Tuning a Nanobody Against an Archaeal HPr

A binder for this site on the archaeal phosphocarrier protein HPr has to cover a chemically mixed surface. Small nonpolar side chains on the target's helices lie among amides and carboxylates, and covering a polar group costs energy unless a new partner replaces the water it loses. The problem is to pack against the first kind of group while satisfying the second.

Target sequence: MERTVTVVPEDGLHARPAATFVDAASNFDAEITVEAVDGSRPPVAADSMLGVTGLGVHGGDEVTLTAEGPDAETALDALENVLSTPAGESDAA

Starting nanobody: QVQLVESGGGLVQAGGSLRLSCVVSGSISGDYILGWYRQAPGKQRELVAAITKDGRTNYVDSVKGRFTISKDNAKKTVYLQMNSLKPEDTADYFCNLIILTYPPVFVWGQGTQVTVSS

Predicted structure:
């Protein structure tokens, strides 16, 4: 199952946005990978901070998320939301 | 502040049916995903079914055609209708809520036991 998402956080997949993405990915059982759409780098594990930051993805870039497993669709919904949301929102009450 | 309370578990013979309910207390702003997970003794917790705010559903292959997830927005309740139950469905069933904020918030119920005797 695949989704292509535009990365909205201005810092892209670096620092806090990357940490938020990686942490969210770790909550799911699915095998999840992320790849920059420009194809310059191989897909990396979505729960690997080193892998995710190593993609060099910036705000406005697109990535393709691929998930396999029983919670794949749920995982993609959550990760798409992380990538599409400007950084800095607090926890829900 | 958001809490999940499951009910409807119990003992049932193979081939039987049960309906699980999960009541969501508190307020949710924005998008969310509701789901049912299960955990059998000695196994890892696995997704059974999920339903999005707009009603899109998905299921693990082993329950397709037998289980149905649904929700009642007015009652803030998500249901799992379990038909044609098998002994391998025996597990603790947990309601799960993912609130799609930044970061996402994950909420779990305490679980309800389903035991299917052969």
């Amino acid at each position: 199952m695949e989704r292509t998402v535009t990365v909205v956080p201005e810092d892209g997949l670096h620092a806090r946005p990357a940490a938020t993405f990686v942490d969210a990915a770790s909550n799911f059982d699915a095998e999840i990978t992320v790849e920059a759409v420009d194809g310059s780098r191989p897909p990396v594990a979505a729960d690997s901070m080193l892998g995710v930051t190593g993609l060099g993805v910036h705000g406005g870039d697109e990535v393709t998320l691929t998930a396999e497993g029983p919670d794949a669709e749920t995982a993609l919904d959550a990760l798409e939301n992380v990538l599409s949301t400007p950084a800095g929102e607090s926890d829900a009450a | 502040q958001v809490q999940l309370v499951e009910s409807g578990g119990g003992l049932v013979q193979a081939g039987g049916s049960l309906r699980l309910s999960c009541v969501v207390s508190g307020s949710i702003s924005g998008d969310y995903i509701l789901g049912w997970y299960r955990q059998a003794p000695g196994k890892q917790r696995e997704l059974v079914a999920a339903i999005t705010k707009d009603g899109r559903t998905n299921y693990v292959d082993s329950v397709k055609g037998r289980f149905t997830i649904s929700k009642d927005n007015a009652k803030k309740t998500v249901y799992l209708q379990m038909n044609s139950l098998k002994p391998e469905d025996t597990a603790d069933y947990f309601c799960n809520l993912i609130i799609l904020t930044y970061p996402p918030v994950f909420v779990w119920g305490q679980g309800t036991q389903v035991t299917v005797s052969s």

Residues are numbered sequentially along each chain, without an antibody numbering scheme. All structures and outcomes here are computed, so each verdict reflects a prediction and no measured affinity.

In the starting model, the binder's CDR3 lies across the target's Thr20, Ala24, Phe28, Ala78 and Val82, while CDR1, CDR2 and the framework meet the stretch from Pro70 to Asp77. Each step changes the nanobody and is compared with the reference, the best design up to that point.

Step 1. Changing phenylalanine 106 to tyrosine in CDR3 is predicted to be harmful. Phe106 packs against the target's Asn27 and Phe28, whereas the variant has no reliable bound arrangement. Tyrosine adds only a hydroxyl, so this pose may lack the room or the hydrogen-bonding partner for it. The starting design remains the reference.

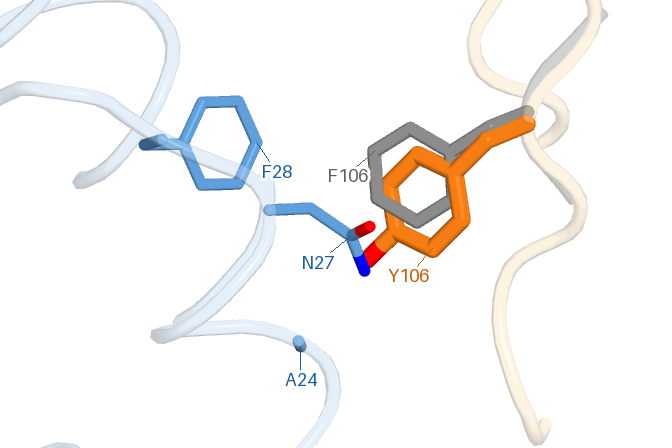
Phenylalanine 106 to tyrosine near the target's Ala24, Asn27 and Phe28, with the old side chain gray, the new one orange and target residues blue. Throughout, dashed lines are the polar contacts of just the one model drawn; a bond that most other predictions lack is treated as absent in the text.

Step 2. Aspartate 31 to glycine, in CDR1, is predicted to be harmless and scores about level with the reference. Neither residue makes a lasting contact with the target, which probably explains why removing a charge matters so little in this pose. The change is not kept.

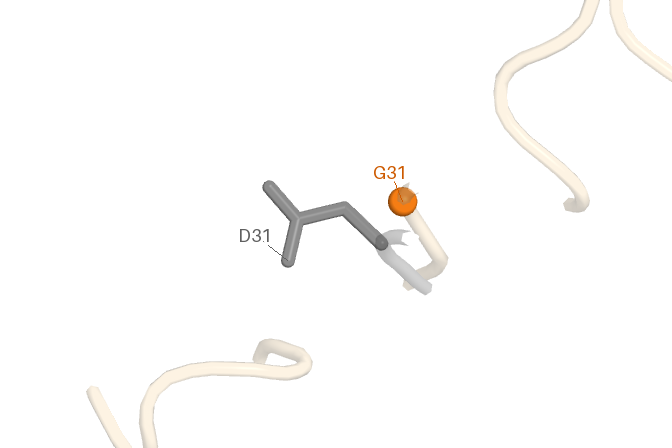
Aspartate 31 to glycine, with no target residue near enough to be drawn.

Step 3. Leucine 100 to phenylalanine, proline 104 to valine and valine 105 to proline, all in CDR3, together score below the reference. Leu100 packs on the target's Ala78 and Asn81 and makes a backbone hydrogen bond to Asn81. Pro104 rests on the target's Ala24 and Val82, and Val105 has no steady partner. The variant cannot be placed with confidence. A bulkier side chain or a relocated proline could distort the loop, but their effects cannot be separated.

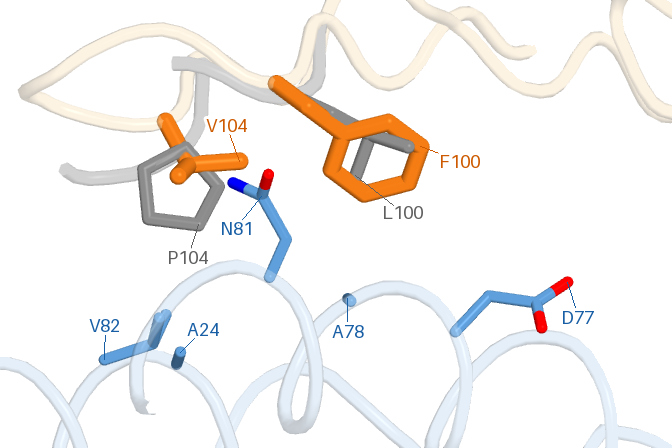
Leucine 100 to phenylalanine and proline 104 to valine, overlaid on the earlier pose near the target's Ala24, Ala78, Asn81 and Val82.

Step 4. Asparagine 58 to leucine in CDR2, with tyrosine 102 to arginine and proline 103 to tyrosine in CDR3, is predicted to bind worse. In the reference, Asn58 lies against the target's Glu73, Pro103 grazes Thr20, and Tyr102 spreads over Thr20, Val82, Thr85, Ala87 and Gly88. No dependable pose emerges for the variant. Replacing a broad ring with a charged chain on that uncharged patch is one possible cause.

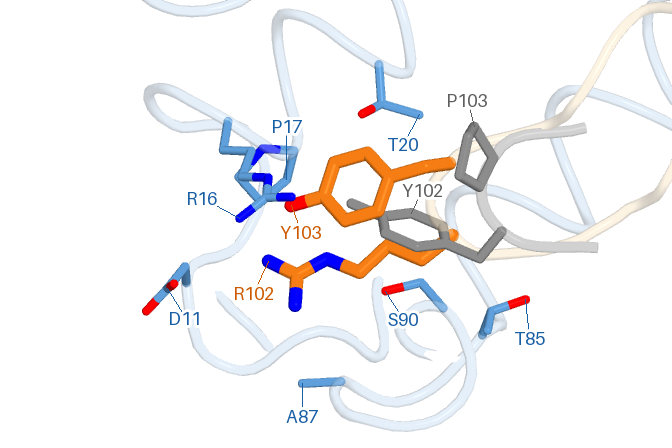
Tyrosine 102 to arginine and proline 103 to tyrosine near the target's Arg16, Thr20, Thr85 and Ala87.

Step 5. The CDR3 combination of leucine 100 to phenylalanine, threonine 101 to isoleucine and valine 105 to proline is predicted to be damaging. Thr101 only brushes the target's Asn81 in the reference, and the variant's binding geometry is uncertain. The changes at 100 and 105 are shared with step 3, so suspicion falls on them without singling out either.

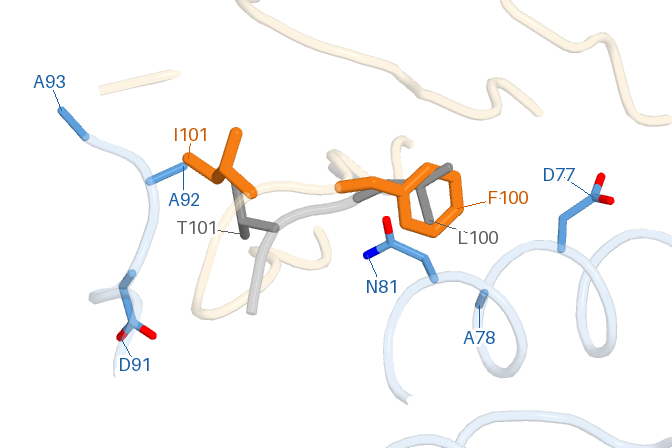
Leucine 100 to phenylalanine and threonine 101 to isoleucine, overlaid on the earlier pose near the target's Ala78, Asn81 and Ala92.

Step 6. Leucine 100 to isoleucine with proline 104 to tryptophan scores far below the reference. These CDR3 positions cover the target's Ala78, Asn81, Ala24 and Val82, and the variant has no convincing fit. Both new residues are hydrophobic, which points to shape: isoleucine branches closer to the backbone than leucine, and tryptophan is much larger than proline.

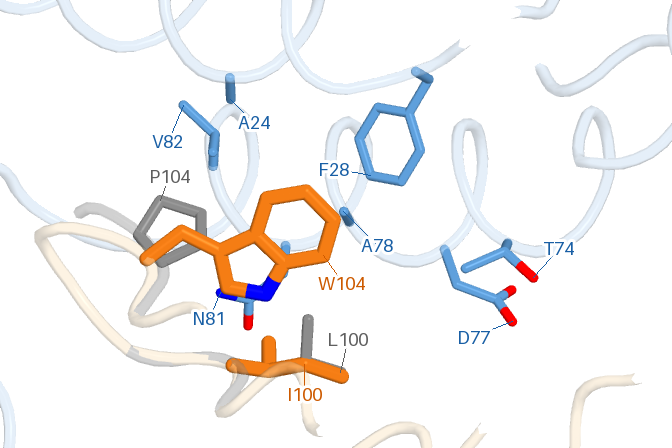
Proline 104 to tryptophan and leucine 100 to isoleucine, overlaid on the earlier pose near the target's Ala24, Phe28, Ala78 and Val82.

Step 7. Threonine 57 to leucine in CDR2, with proline 104 to valine and phenylalanine 106 to asparagine in CDR3, is predicted to be advantageous. Position 57 has no steady contact before or after. Val104 packs on the target's Asp23 and Ala24 and forms a backbone hydrogen bond to Asp23; unlike proline, it has an amide hydrogen to donate. Asn106 gives up contact with the target's Phe28 but hydrogen-bonds to Asn27.

The whole pose also shifts. The binder's Ile33 reaches Ala78, its Arg56 forms a salt bridge with Glu80, and its Asn58 hydrogen-bonds to Asp77, while packing against the target's Pro70, Asn81 and Thr85 is lost at binder positions 47, 100 and 102, respectively. Better polar pairing may explain the gain, though no single change can claim it. All three enter the new reference.

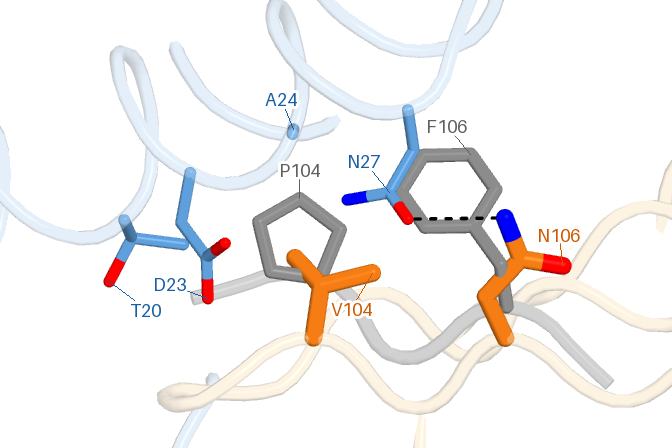
Proline 104 to valine and phenylalanine 106 to asparagine near the target's Asp23, Ala24 and Asn27, with the old binder laid onto the new pose.

Step 8. Aspartate 31 to glutamine in CDR1 with leucine 100 to valine in CDR3 is predicted to bind much worse. In the shifted reference, Asp31 skims the target's Asn81 and Thr85, and Leu100 packs on Ala78 and Val82. The variant does not settle into a reliable pose. Valine may be too short to reach this patch, or glutamine may crowd its edge.

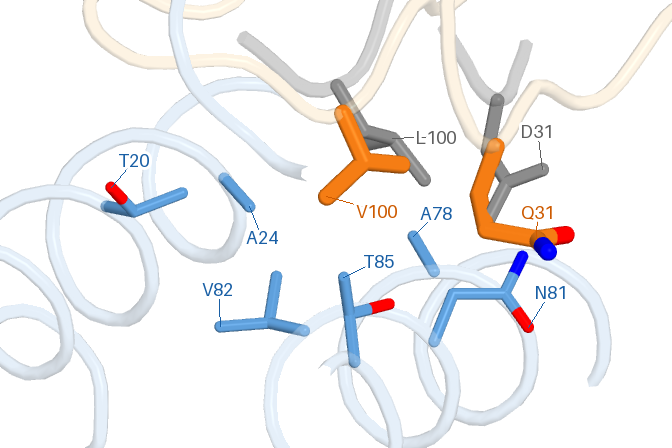
Leucine 100 to valine and aspartate 31 to glutamine near the target's Ala78, Asn81, Val82 and Thr85.

Step 9. Serine 29 to asparagine, alanine 50 to valine and isoleucine 98 to arginine, one in each CDR, are together predicted to be very harmful. Ser29 has no stable contact, Ala50 lightly meets the target's Thr74, and Ile98 packs on its Phe28. The variant's placement is unresolved. Putting a charge where a hydrocarbon meets an aromatic ring is a plausible cause, although it is not tested alone.

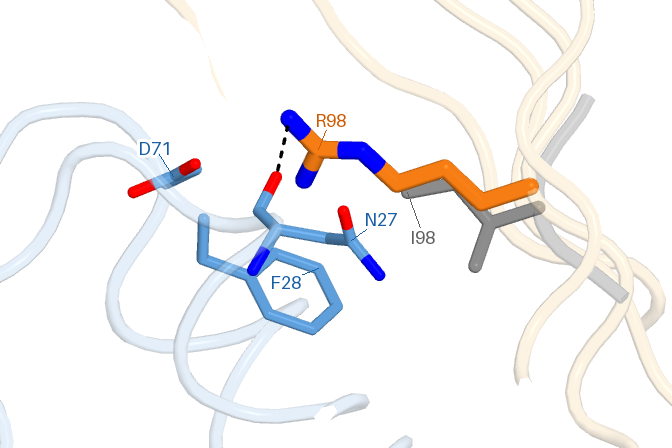
Isoleucine 98 to arginine near the target's Asn27, Phe28 and Asp71.

Step 10. Glycine 30 to valine, in CDR1, is predicted to be tolerated, scoring about the same as the reference. Glycine has no steady partner, while valine packs on Ser90 near the target's C-terminus. A small contact with a polar loop residue is perhaps worth little, and the reference stands.

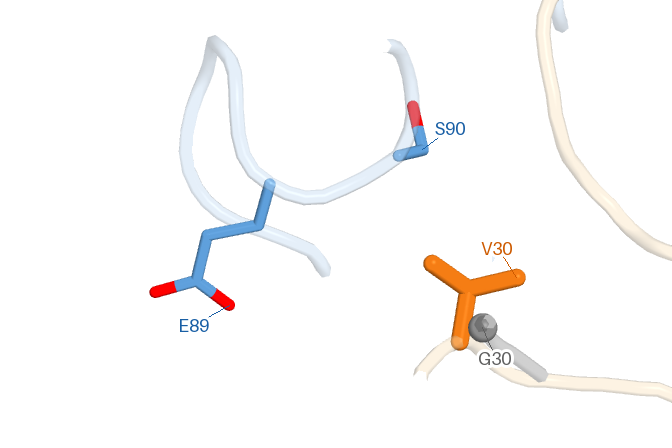
Glycine 30 to valine beside the target's Glu89 and Ser90.

Step 11. Proline 103 to arginine, in CDR3, scores below the reference. Both residues merely graze the target's Asp23, so the new positive charge earns no salt bridge. The binder's Tyr102 gains a backbone hydrogen bond to Thr20 but loses Ala19, its Leu100 loses Val82, and its Thr101 loses Ala92. Proline probably helps by holding its neighbors in position.

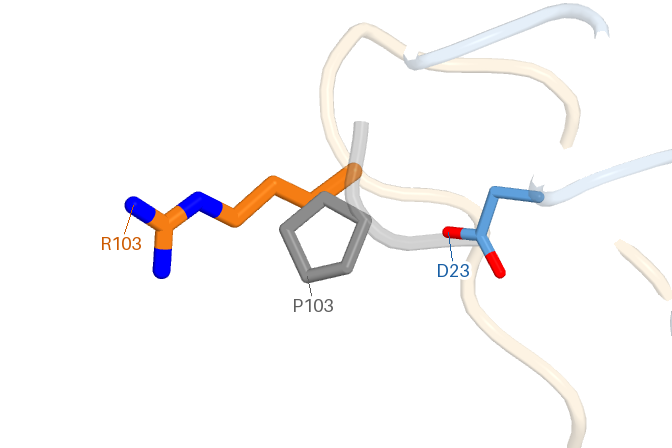
Proline 103 to arginine beside the target's Asp23.

Step 12. Arginine 56 to serine in CDR2, with threonine 101 to aspartate and tyrosine 102 to phenylalanine in CDR3, is predicted to be harmful. Arg56, though near the target's like-charged Arg3, forms salt bridges with Asp77 and Glu80; serine hardly reaches Asp77. Asp101 gives up threonine's packing on the target's Ser90 and Ala92 and just brushes Thr20. Phe102 keeps tyrosine's contacts with Arg16, Ala19 and Thr20. The binder's Asp31 and Leu100 gain contacts with Asn81, but these may not repay the lost salt bridges.

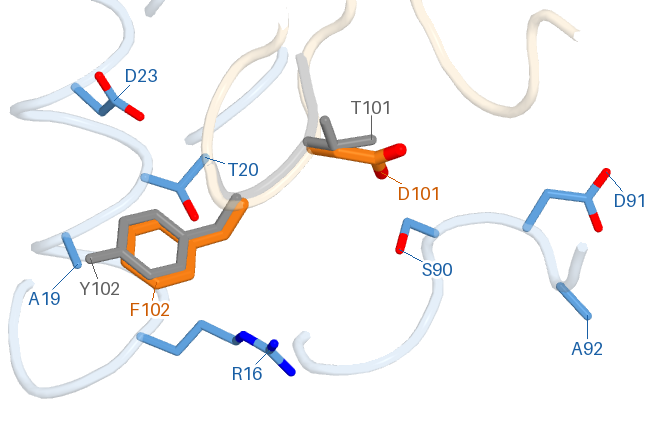
Tyrosine 102 to phenylalanine and threonine 101 to aspartate near the target's Arg16, Ala19, Thr20, Ser90 and Ala92.

Step 13. Two CDR3 changes, tyrosine 102 to isoleucine and asparagine 106 to histidine, are predicted to be severely damaging. The reference lays Tyr102 over the target's Arg16, Ala19 and Thr20 and bonds Asn106 to its Asn27, whereas the variant yields no trustworthy complex. Isoleucine lacks a flat face and histidine holds its polar atoms differently, so either could be responsible.

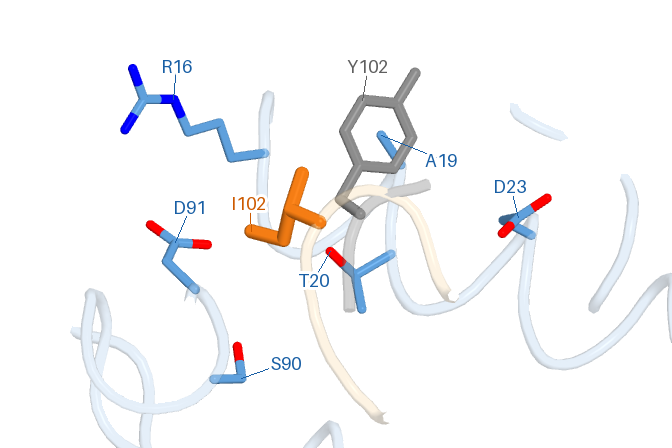
Tyrosine 102 to isoleucine near the target's Arg16, Ala19, Thr20 and Asp23.

Step 14. Glycine 30 to valine in CDR1 with threonine 101 to glycine in CDR3 is predicted to be helpful. Val30 again packs on the target's Ser90. Gly101 only skims Thr20 and Ser90, where threonine packs on Ser90 and Ala92, and the binder's Tyr102 loses Ala19 and Thr20. These contacts do not explain the gain. Since Val30 alone is neutral in step 10, glycine probably contributes, alone or with valine, perhaps by letting the loop relax. Both changes join the reference.

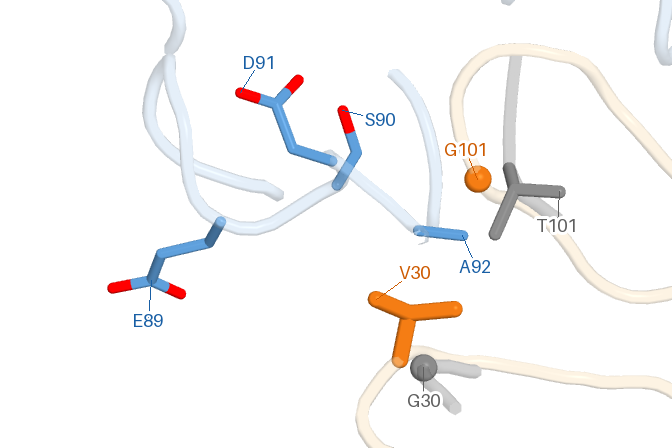
Threonine 101 to glycine and glycine 30 to valine near the target's Glu89, Ser90, Asp91 and Ala92.

Step 15. Threonine 52 to isoleucine in CDR2 with leucine 100 to methionine in CDR3 scores well below the reference. Ile52 still packs on the target's Asp77, but offers that carboxylate no hydroxyl. Met100 keeps Ala78 and trades Val82 for Ala24. The binder's Ile33 gains Phe28 and its Asp54 hydrogen-bonds to Asn81, while its Asp31 leaves Asn81 and its Tyr102 loses a backbone-to-backbone hydrogen bond with Ser90. The new contacts appear to be a poor exchange.

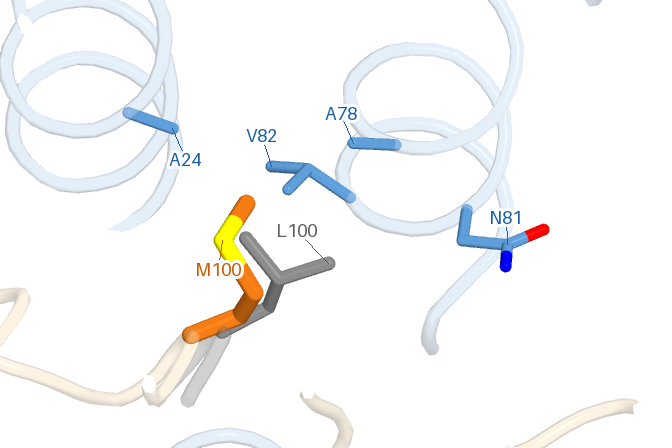
Leucine 100 to methionine among the target's Ala24, Ala78, Asn81 and Val82.

Step 16. Aspartate 31 to glycine, in CDR1, is predicted to bind far better and becomes part of the reference. Asp31 packs on the target's Asn81, which glycine scarcely touches. Removing the side chain may spare a carboxylate from partial burial or give the backbone useful freedom. The same change is neutral in step 2, where position 31 has no steady contact, so its value seems to depend on the pose and the neighboring residues.

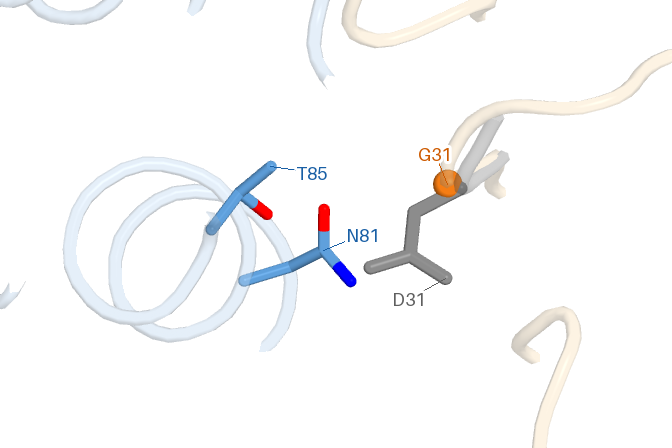
Aspartate 31 to glycine near the target's Asn81 and Thr85.

Step 17. Arginine 56 to glycine and asparagine 58 to valine in CDR2, with isoleucine 98 to valine in CDR3, are predicted to be highly damaging. Arg56 makes a salt bridge with the target's Asp77, Asn58 packs on Glu73 and hydrogen-bonds to Thr74 and Asp77, and Ile98 meets Phe28. The variant has no well-defined pose. Neither new CDR2 side chain can make those polar bonds, which probably accounts for much of the loss.

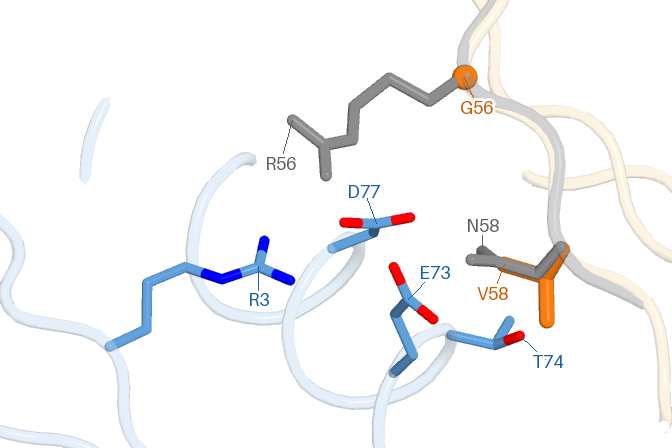
Asparagine 58 to valine and arginine 56 to glycine, overlaid on the earlier pose near the target's Arg3, Glu73, Thr74 and Asp77.

Step 18. Glycine 31 to aspartate in CDR1 with threonine 52 to arginine in CDR2 falls far below the reference in the predictions. Gly31 lies lightly against the target's Asn81 and Thr52 packs on Asp77, but the variant's position is uncertain. Restoring aspartate undoes the large gain of step 16. Arginine could pair with Asp77 in principle, yet it does not rescue the design, and its own effect is unknown.

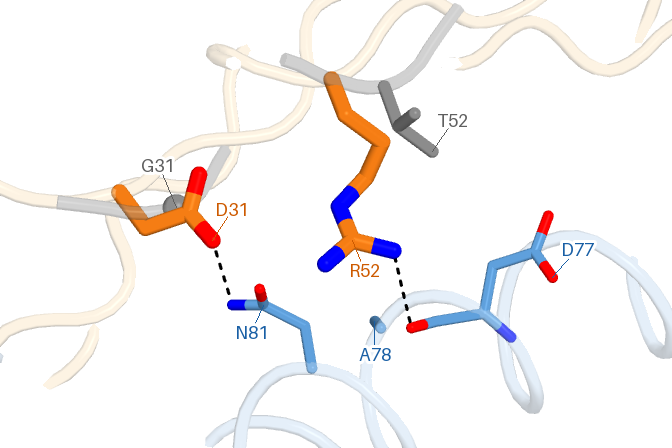
Threonine 52 to arginine and glycine 31 to aspartate near the target's Asp77, Ala78 and Asn81.

The best design is the reference from step 16. It carries Val30, Gly31, Leu57, Gly101, Val104 and Asn106, scores far above the start, and has a confidently predicted interface.

Final nanobody: QVQLVESGGGLVQAGGSLRLSCVVSGSISVGYILGWYRQAPGKQRELVAAITKDGRLNYVDSVKGRFTISKDNAKKTVYLQMNSLKPEDTADYFCNLIILGYPVVNVWGQGTQVTVSS

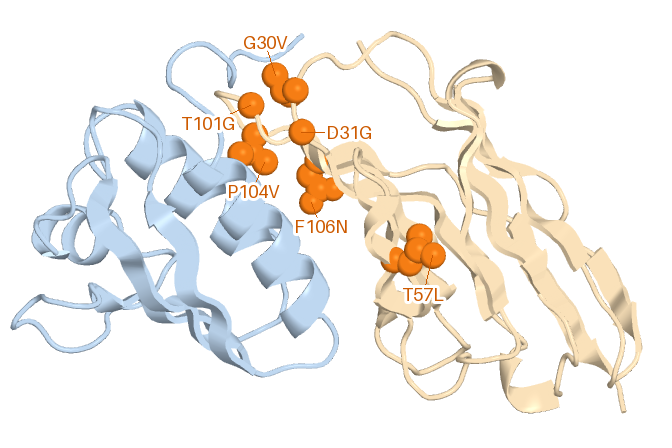
The final complex, with the target pale blue, the binder pale orange and the side chains that differ from the start as orange spheres.

The predictions favor a center of medium-sized aliphatic side chains: the binder's Leu100 on the target's Ala78, Asn81 and Val82, Ile33 on Ala78, Ile98 on Phe28, and Val104 on Ala24. Around it they favor matched polar groups. The binder's Arg56 and Asn58 engage Asp77, with Asn58 also bonding to Thr74 and Thr52 packing alongside. Its Asn106 pairs with Asn27, and the backbones of Val104 and Tyr102 bond to Asp23 and Ser90. A ring at binder position 102 appears to suit the target's Arg16, proline is preferred to arginine at 103, and glycine is favored at 31 and probably at 101.

The predictions argue against stripping Asp77 of its polar partners, placing a charge against Phe28, putting a bulky ring at 104, or restoring aspartate at 31 in the final pose. Every variant that replaces Leu100 also scores lower. Most of these cautions rest on combined changes, so they are less certain than the single-change results at 31 and 103.